Biochemist: An aspartate sits among the aromatic rings and lysines of a helix in our target, the ribosomal protein S18 acetylase RimI from Bacillota.

The target sequence is: MNIRFGEENDYLQLAELKWLHMEEDDMDYNEINLLGVDRQVFISEYVSFLKMNSSYQIFVAEEDGSIISAMFICIIPKLPKPNRKSESIAYLTSVYTRKEYRNKEIGSKLLAFIKDYAIKQKCELLFVWPSDKSVHWYERNGFSNENEIYECGLLGE

The starting nanobody, numbered sequentially rather than by an antibody scheme, is: QVQLVESGGGLVQPGGSLRLSCAASGSTEDLSPMGWYRQAPGEQRESVASMFLSGTTDYADSVKGRFTISRDNAKNTVALQMNSLKPEDTAVYYCHAAALGTRTITEYWGQGTQVTVSS

The two are predicted to dock like this:
């Protein structure tokens, strides 16, 4: 198993993993991520998004040329404060490990690399919106639900 | 560049203890994780223990509760305390470190130190 940054040559596999992730979420949570969506159109648009956008750092675990776990991080710079150097925050998203590779600590190891990367990037915290089934995994990996985020829905829902 | 030098290997009886040490020199500010791998004759190299900057540790199931990894940032060293040693722990132990760059991960390896657990 090899842990590395994701590269452009990975984008097709990453798009395929995102589709697989969405299939699983729809099944597990009765969501509509795939309703009315053409797979090949989504894959093409996702690859194009990654090529056009450098906002996300991509971490992958691979085995024999296959990406078995992937995680995305977006570092958000904060404005400076008096008497302190500015500290960034890191948004963790699109966290997925292939079903057949779960319960082998692969995701936890990949997340440990992400935490260290965020530390070196001067991030003060790493945050995620966890799925219901992943909450305890995040807690075992040092996350806690200790902040009050106020959300304002902007999509009329 | 990073250079890793192991010490502390040797021969020990079953149930005994050894402490391995690894000194890192060079551009050591970027190292995470640091840890230990081992390779027995005819086997693949396997991860034994790792320690991340976050304080996260990772242990192979076969050594949990018997081995403890620690790190001294002032001395740029990582150590492995090996207790309750078994013949199955006989291997060459390699210090390992990864340097997390902006777009690359570079791995460094020590030369290895022999640990032999035998009556």
């Amino acid at each position: 198993m090899n842990i590395r940054f994701g590269e452009e040559n990975d984008y097709l596999q990453l798009a395929e993993l995102k589709w697989l992730h969405m299939e699983e979420d729809d099944m597990d949570y009765n969501e509509i991520n795939l309703l009315g969506v053409d797979r090949q159109v989504f894959i093409s648009e996702y690859v194009s998004f990654l090529k056009m956008n450098s906002s996300y750092q991509i971490f992958v675990a691979e085995e024999d040329g296959s990406i078995i776990s992937a995680m995305f991080i977006c570092i958000i710079p904060k404005l400076p404060k008096p008497n302190r150097k500015s500290e960034s925050i890191a948004y963790l998203t699109s966290v997925y490990t292939r079903k057949e590779y779960r319960n082998k600590e692969i995701g936890s190891k990949l997340l440990a690399f992400i935490k260290d990367y965020a530390i070196k990037q001067k991030c003060e915290l790493l945050f995620v919106w966890p799925s219901d089934k992943s909450v305890h995994w995040y807690e075992r990996n040092g996350f806690s639900n200790e902040n009050e985020i106020y959300e304002c829905g902007l999509l009329g829902e | 560049q990073v250079q890793l030098v192991e010490s502390g290997g040797g021969l020990v009886q079953p149930g005994g203890s050894l402490r391995l040490s690894c000194a890192a020199s060079g551009s050591t500010e970027d190292l995470s994780p640091m840890g230990w791998y081992r390779q027995a004759p005819g086997e693949q190299r396997e991860s034994v223990a790792s320690m991340f900057l976050s304080g996260t540790t990772d242990y192979a199931d076969s050594v949990k509760g018997r081995f403890t990894i620690s790190r001294d940032n002032a001395k740029n060293t990582v150590a492995l305390q090996m207790n309750s040693l078994k013949p199955e722990d006989t291997a060459v132990y390699y210090c390992h470190a990864a340097a997390l760059g902006t777009r690359t991960i570079t791995e460094y390896w020590g030369q290895g130190t022999q640990v032999t657990v035998s009556s």

Structural biologist: That aspartate is the target's D116, which meets the binder's CDR1, CDR2 and CDR3 loops. All the structures and binding effects we discuss are computed, not measured.

Biochemist: The first step is D58T/T102L. The binder's D58, in CDR2, lies near the target's like-charged E105, and T102, in CDR3, grazes target F5 and Y117. Good or bad for binding?

Structural biologist: Bad, by prediction, and no reliable binding position emerges. Removing a repulsion should help in principle, but the effects of the swaps can't be separated. The starting design remains the reference, our best so far.

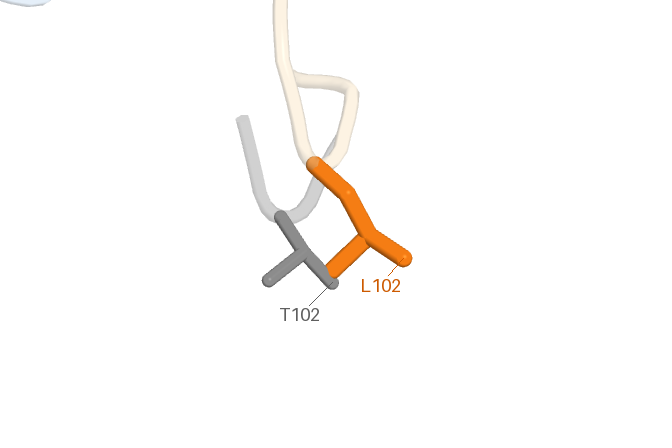
T102L is shown with the old side chain gray and the new one orange; target residues, blue in other close-ups, are too distant to appear. Only one of the repeated predictions is pictured each time, with dashes for its possible hydrogen bonds; only those that persist from model to model count as bonds in the text.

Biochemist: In CDR3, G101 and T102 both brush the target's F5 and Y117. Does the nanobody bind better with G101R/T102S?

Structural biologist: No, it is predicted to be far worse, with no dependable placement. Arginine may crowd the loop or repel the target's nearby K120.

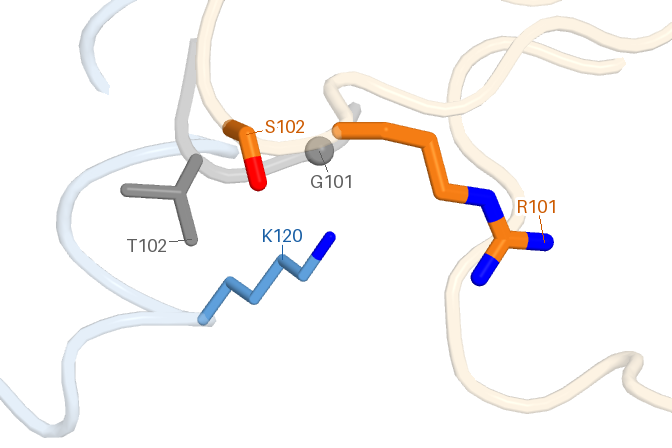
G101R/T102S is shown with target K120.

Biochemist: I105, also in CDR3, rests against the target's I3, F5 and F113. Does I105D leave binding unchanged?

Structural biologist: No, predicted binding drops sharply, and the complex becomes uncertain. A carboxylate in that hydrophobic patch would probably give up water without finding a polar partner.

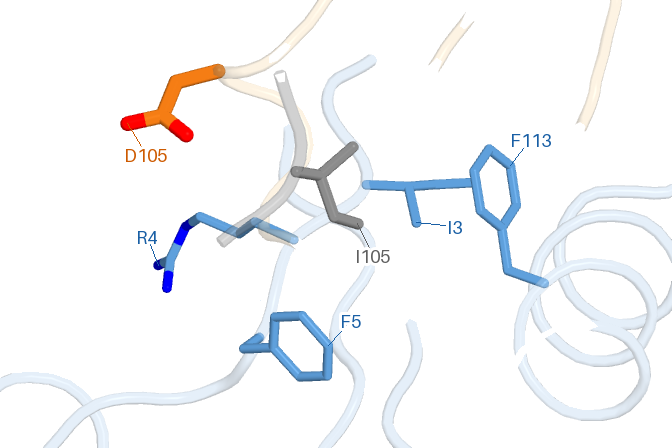
I105D is overlaid on the earlier pose beside target I3, R4, F5 and F113.

Biochemist: CDR3's L100 contacts target F113, D116, Y117 and K120, and its backbone hydrogen-bonds to K120. Would you estimate that L100R improves, impairs or maintains binding?

Structural biologist: It likely impairs it severely. The prediction gives no trustworthy arrangement, but a long, positive side chain plausibly fits poorly in a largely aromatic spot bordered by lysine.

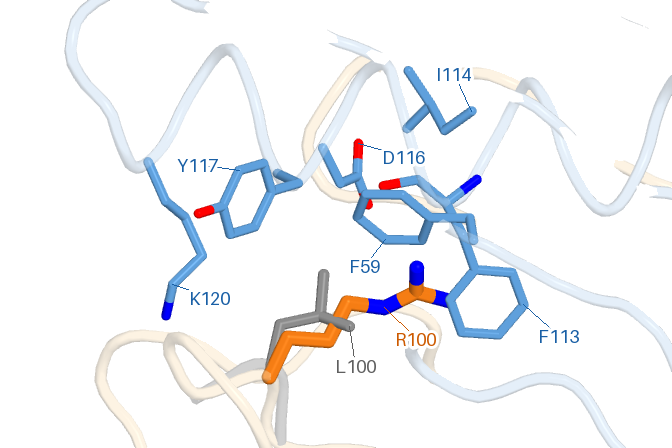
L100R is overlaid on the earlier pose near target F113, D116, Y117 and K120.

Biochemist: G101S alone adds a small side chain where CDR3 skims target F5 and Y117. Good or bad?

Structural biologist: Bad, as computed, with the binder's position unresolved. Since even serine costs something, the loop may need glycine's backbone freedom.

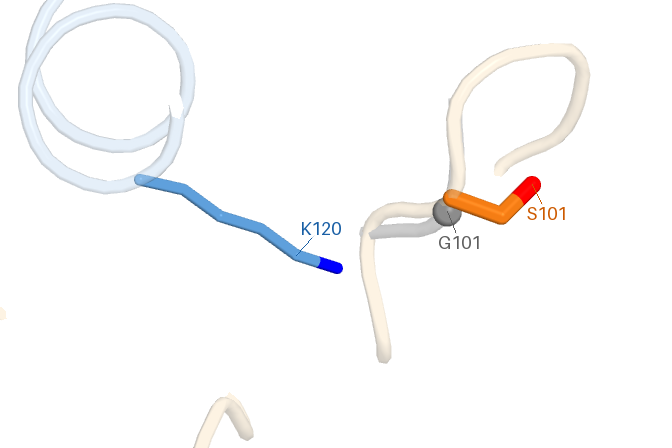
G101S is shown with target K120.

Biochemist: CDR3's R103 and T104 make only glancing contact with target F5. Is binding better with R103K/T104L?

Structural biologist: No, it is modelled as worse. There are no reliable contacts to explain why, and the start is still the reference.

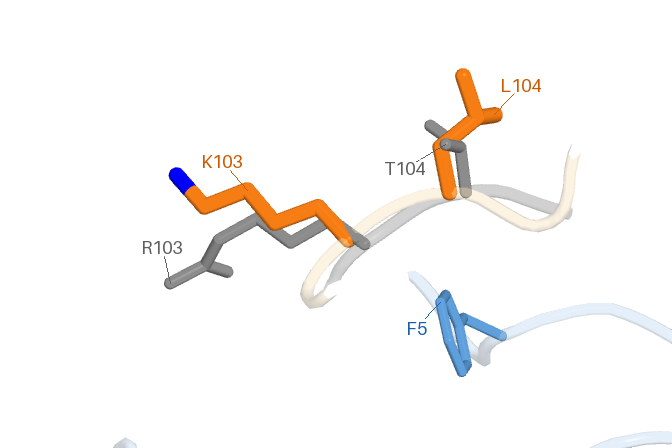
R103K/T104L is shown with target F5.

Biochemist: In the same loop, A98 has no lasting target contact, while T102 grazes the target's F5 and Y117. Does A98F/T102D leave binding unchanged?

Structural biologist: No, predicted binding goes up, making this the reference. F98 lies against target F113, which the binder's I105 no longer touches, and D102's backbone hydrogen-bonds to target Q57. Aromatic packing may fill space that alanine leaves empty, though either swap could be responsible.

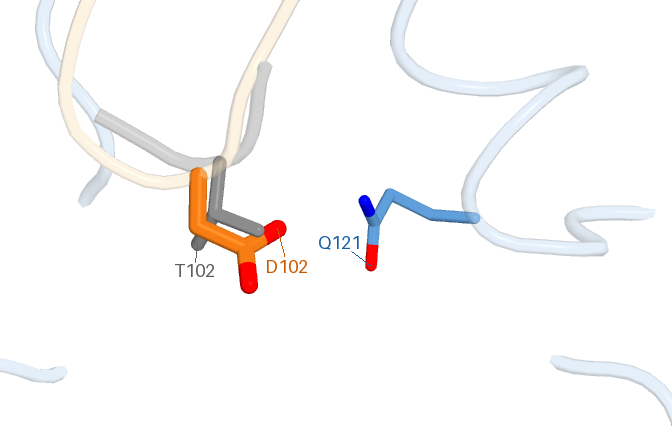
T102D is shown with target Q121.

Biochemist: P33, in CDR1, also leans on target F113. What is your estimate for P33V?

Structural biologist: It likely improves binding, and on that prediction it becomes the reference. Valine touches the same ring, so the contacts don't explain the gain. Replacing proline may relax the loop, and it frees a backbone NH.

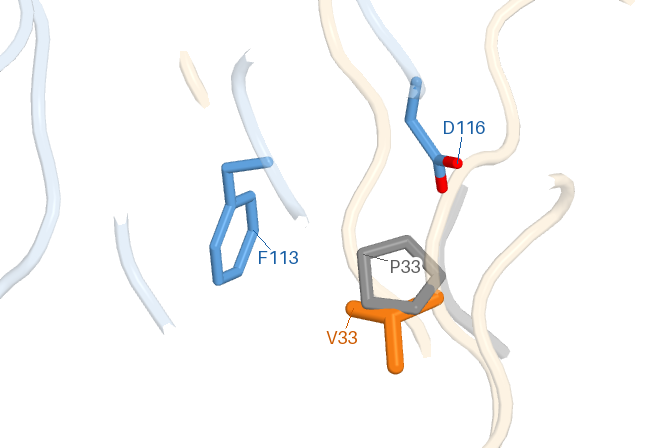
P33V is shown with target F113 and D116.

Biochemist: The binder's D58 still lies near target E105, and its D102 now only brushes target F5 and Q57. Is D58G/D102V good or bad?

Structural biologist: Bad, in the prediction. G58 makes no stable contact, while V102's backbone hydrogen-bonds to target Q57 and Y117. However, target K120 loses its salt bridge to binder D30 and its packing with D30 and L100, which may outweigh those bonds.

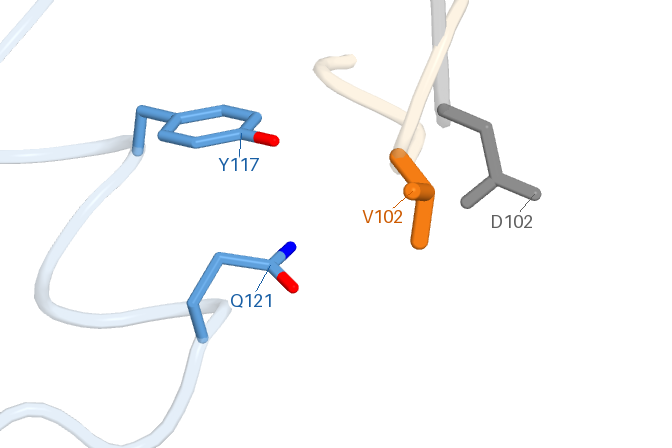
D102V is shown with target Y117 and Q121.

Biochemist: In CDR2, F52 covers target A112, F113 and D116. Its neighbour L53 touches target D116, I119 and K120, with a backbone hydrogen bond to D116. Does F52K/L53K bind better?

Structural biologist: No, it is expected to be far worse, and no convincing complex appears. The swaps probably sacrifice hydrophobic packing while bringing positive charge toward the target's K115 and K120.

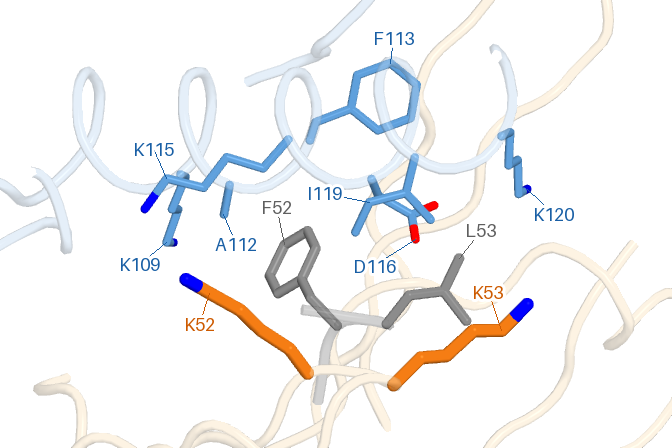
F52K/L53K is shown with target residues including A112, F113, D116 and K120.

Biochemist: Does L53T, shortening that leucine beside target D116, I119 and K120, leave binding unchanged?

Structural biologist: No, computed binding goes down. T53 keeps the backbone bond and adds a side-chain hydrogen bond to D116, but no longer reaches I119 or K120. Binder S54 also loses contact with target K115, and binder L100 its packing against K120. The new bond apparently doesn't repay those losses.

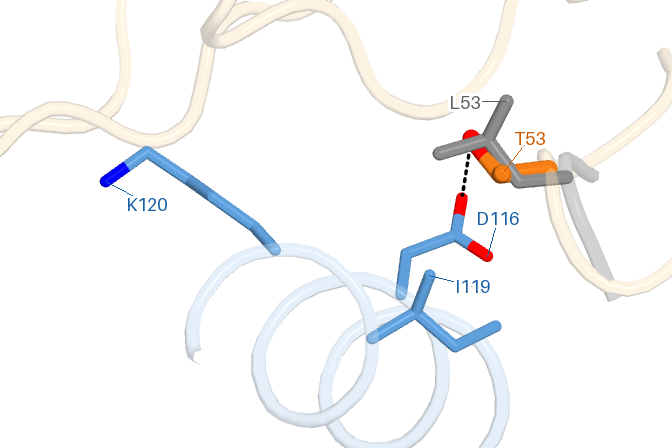
L53T is shown with target D116, I119 and K120.

Biochemist: CDR2's S54 touches target K115 and bonds through its backbone to D116, while CDR3's I105 lies along target I3, R4 and F5. Should S54A/I105Y improve, impair or maintain binding?

Structural biologist: It likely impairs it greatly, and the predicted placement is unreliable. Tyrosine may be too bulky for isoleucine's niche, though losing the serine hydroxyl could also matter.

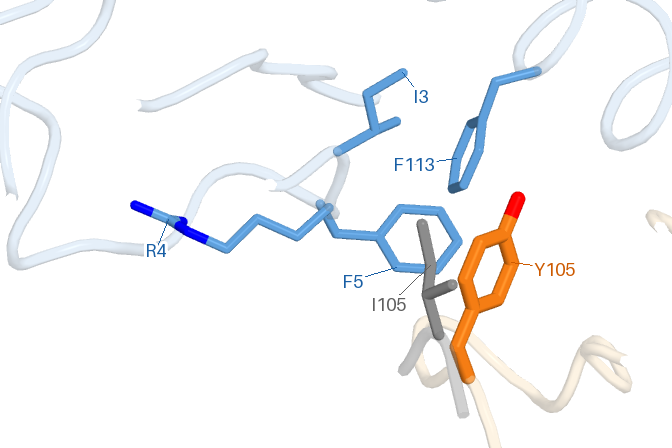
I105Y is shown with target I3, R4, F5 and F113.

Biochemist: L53R replaces the CDR2 leucine lying against target D116, I119 and K120. Good or bad?

Structural biologist: Very bad, as modelled. R53 retains only the backbone bond to D116 and forms no salt bridge with it. Target K120 gains a salt bridge to binder D102 but loses its packing with binder L100. Position 53 seems to need a side chain that sits snugly on the helix.

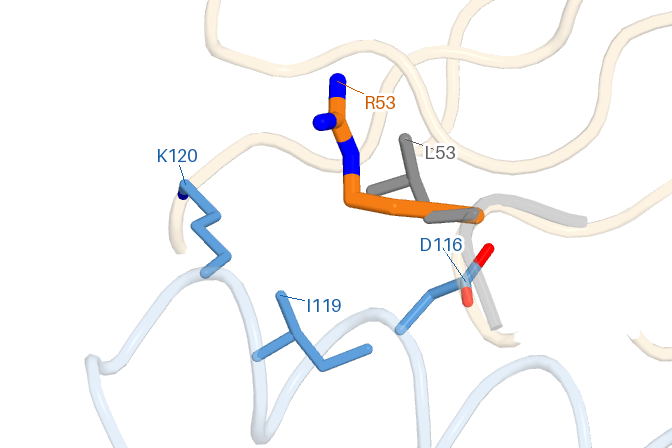
L53R is shown with target D116, I119 and K120.

Biochemist: The binder's L53 and S54 both offer backbone bonds to target D116, and between them touch K115, I119 and K120. Is binding better with L53T/S54N?

Structural biologist: Yes, it is predicted to be far better, and this becomes the reference. The binder shifts position. T53 bonds to D116 through both backbone and side chain and rests against D116 and K120, while N54 meets I119. In CDR1, L31's backbone now bonds to K120, and V33 gains packing and a backbone bond with D116. Binder D30 gives up its salt bridge and packing with K120, and S32 its packing with D116.

Biochemist: How does that square with L53T alone?

Structural biologist: S54N makes the difference when threonine is present, perhaps by letting both loops settle around D116. Without a prediction for S54N alone, we can't say whether it needs the threonine.

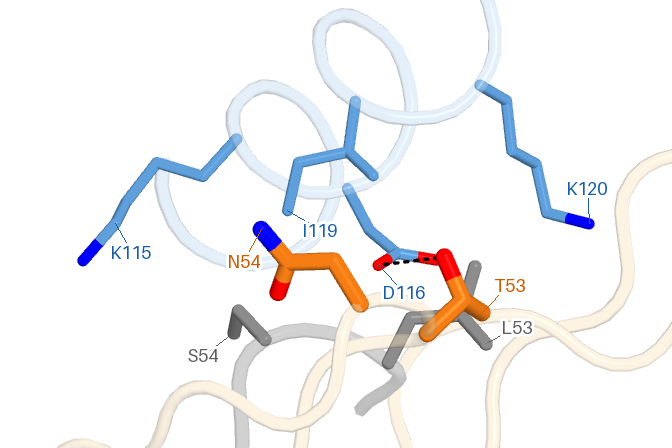
L53T/S54N is shown with target K115, D116, I119 and K120.

Biochemist: T56, in CDR2, now just grazes target I119. Does T56N leave binding unchanged?

Structural biologist: Yes, predicted binding is about the same, so the reference stays. N56 has no persistent contact, suggesting that this position contributes little here.

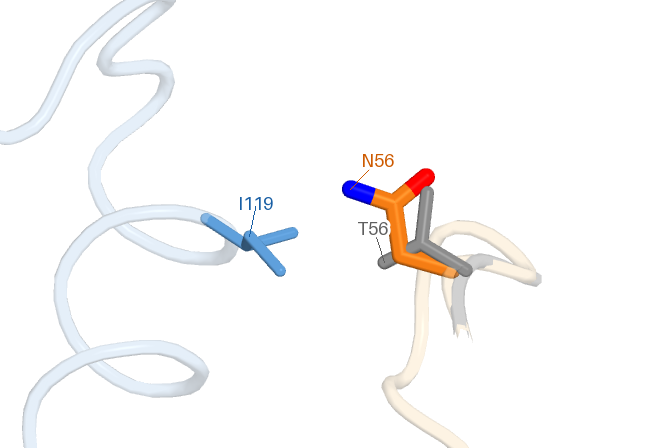
T56N is shown with target I119.

Biochemist: The binder's F52 now spans target A112, K115, D116 and I119. What do you estimate for F52D?

Structural biologist: It likely impairs binding severely, and the prediction settles on no clear complex. Aspartate removes a broad packing surface and probably repels D116. Together with F52K/L53K, that argues against either charge here.

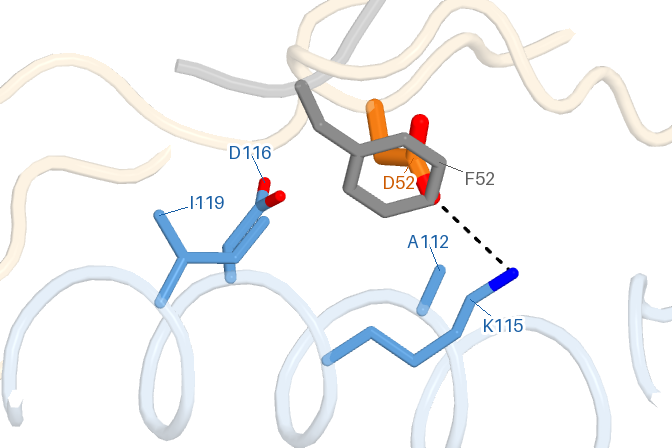
F52D is shown with target A112, K115, D116 and I119.

Biochemist: Binder D58 now forms a salt bridge with target K115, and binder L100 sits against target F5, F113 and Y117. Is D58H/L100S good or bad?

Structural biologist: Neither, by prediction, so the reference holds. H58 hydrogen-bonds to the backbone of target R140 and touches N141, while S100 keeps only F113. Gains may offset losses, or both swaps may be mild. Serine's acceptability here suggests that L100R suffers more from charge or bulk than from losing leucine.

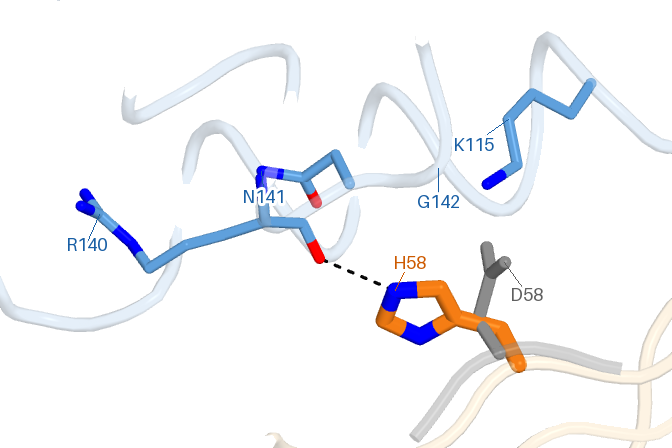
D58H is shown with target K115, R140, N141 and G142.

Biochemist: CDR1's S32 hydrogen-bonds to target D116, and CDR3's I105 contacts target I3, R4, F5 and F113. Does S32N/I105Y bind better?

Structural biologist: No, it is computed to be far worse, with no credible placement. Both steps containing I105Y fare very poorly, which casts suspicion on tyrosine, but neither isolates it. Asparagine could also disturb the bond to D116.

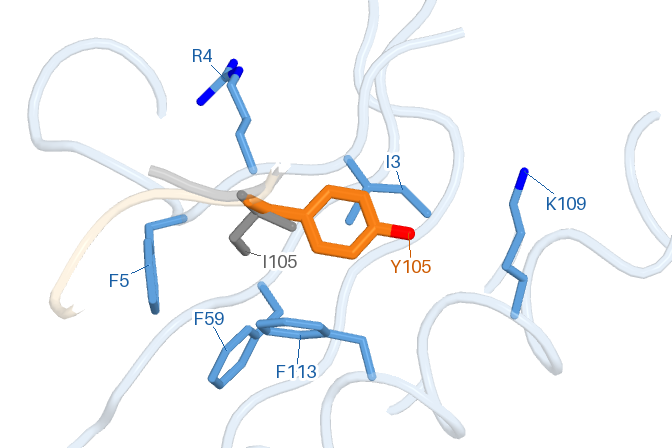
I105Y is overlaid on the earlier pose near target I3, R4, F5 and F113.

Biochemist: Which design comes out best overall?

Structural biologist: The one carrying P33V/L53T/S54N/A98F/T102D. It is predicted to bind far better than the start, with a confidently modelled interface.

Its sequence is: QVQLVESGGGLVQPGGSLRLSCAASGSTEDLSVMGWYRQAPGEQRESVASMFTNGTTDYADSVKGRFTISRDNAKNTVALQMNSLKPEDTAVYYCHAFALGDRTITEYWGQGTQVTVSS

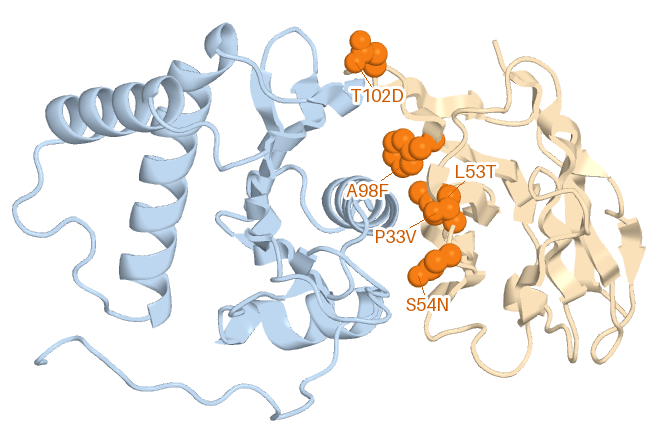
The final complex is shown with the target pale blue, the binder pale orange and the side chains that differ from the start as orange spheres.

Biochemist: So what does this target want from a binder?

Structural biologist: The predictions favor neutral hydrogen-bond donors around target D116: the hydroxyls of binder S32 and T53 and the backbones of V33 and T53. Keep T53 together with N54, since threonine alone does worse. They also favor hydrophobic cover, with the binder's aromatic F52 along the helix, and its F98, L100 and aliphatic I105 over the target's I3, F5, F113 and Y117 patch. At the rim, binder D58 and E107 pair with target K115 and K109, though binder positions 56 and 58 appear to allow some variation.

They favor keeping glycine at binder position 101, and avoiding aspartate at 52 or 105, arginine at 53 or 100, and probably tyrosine at 105.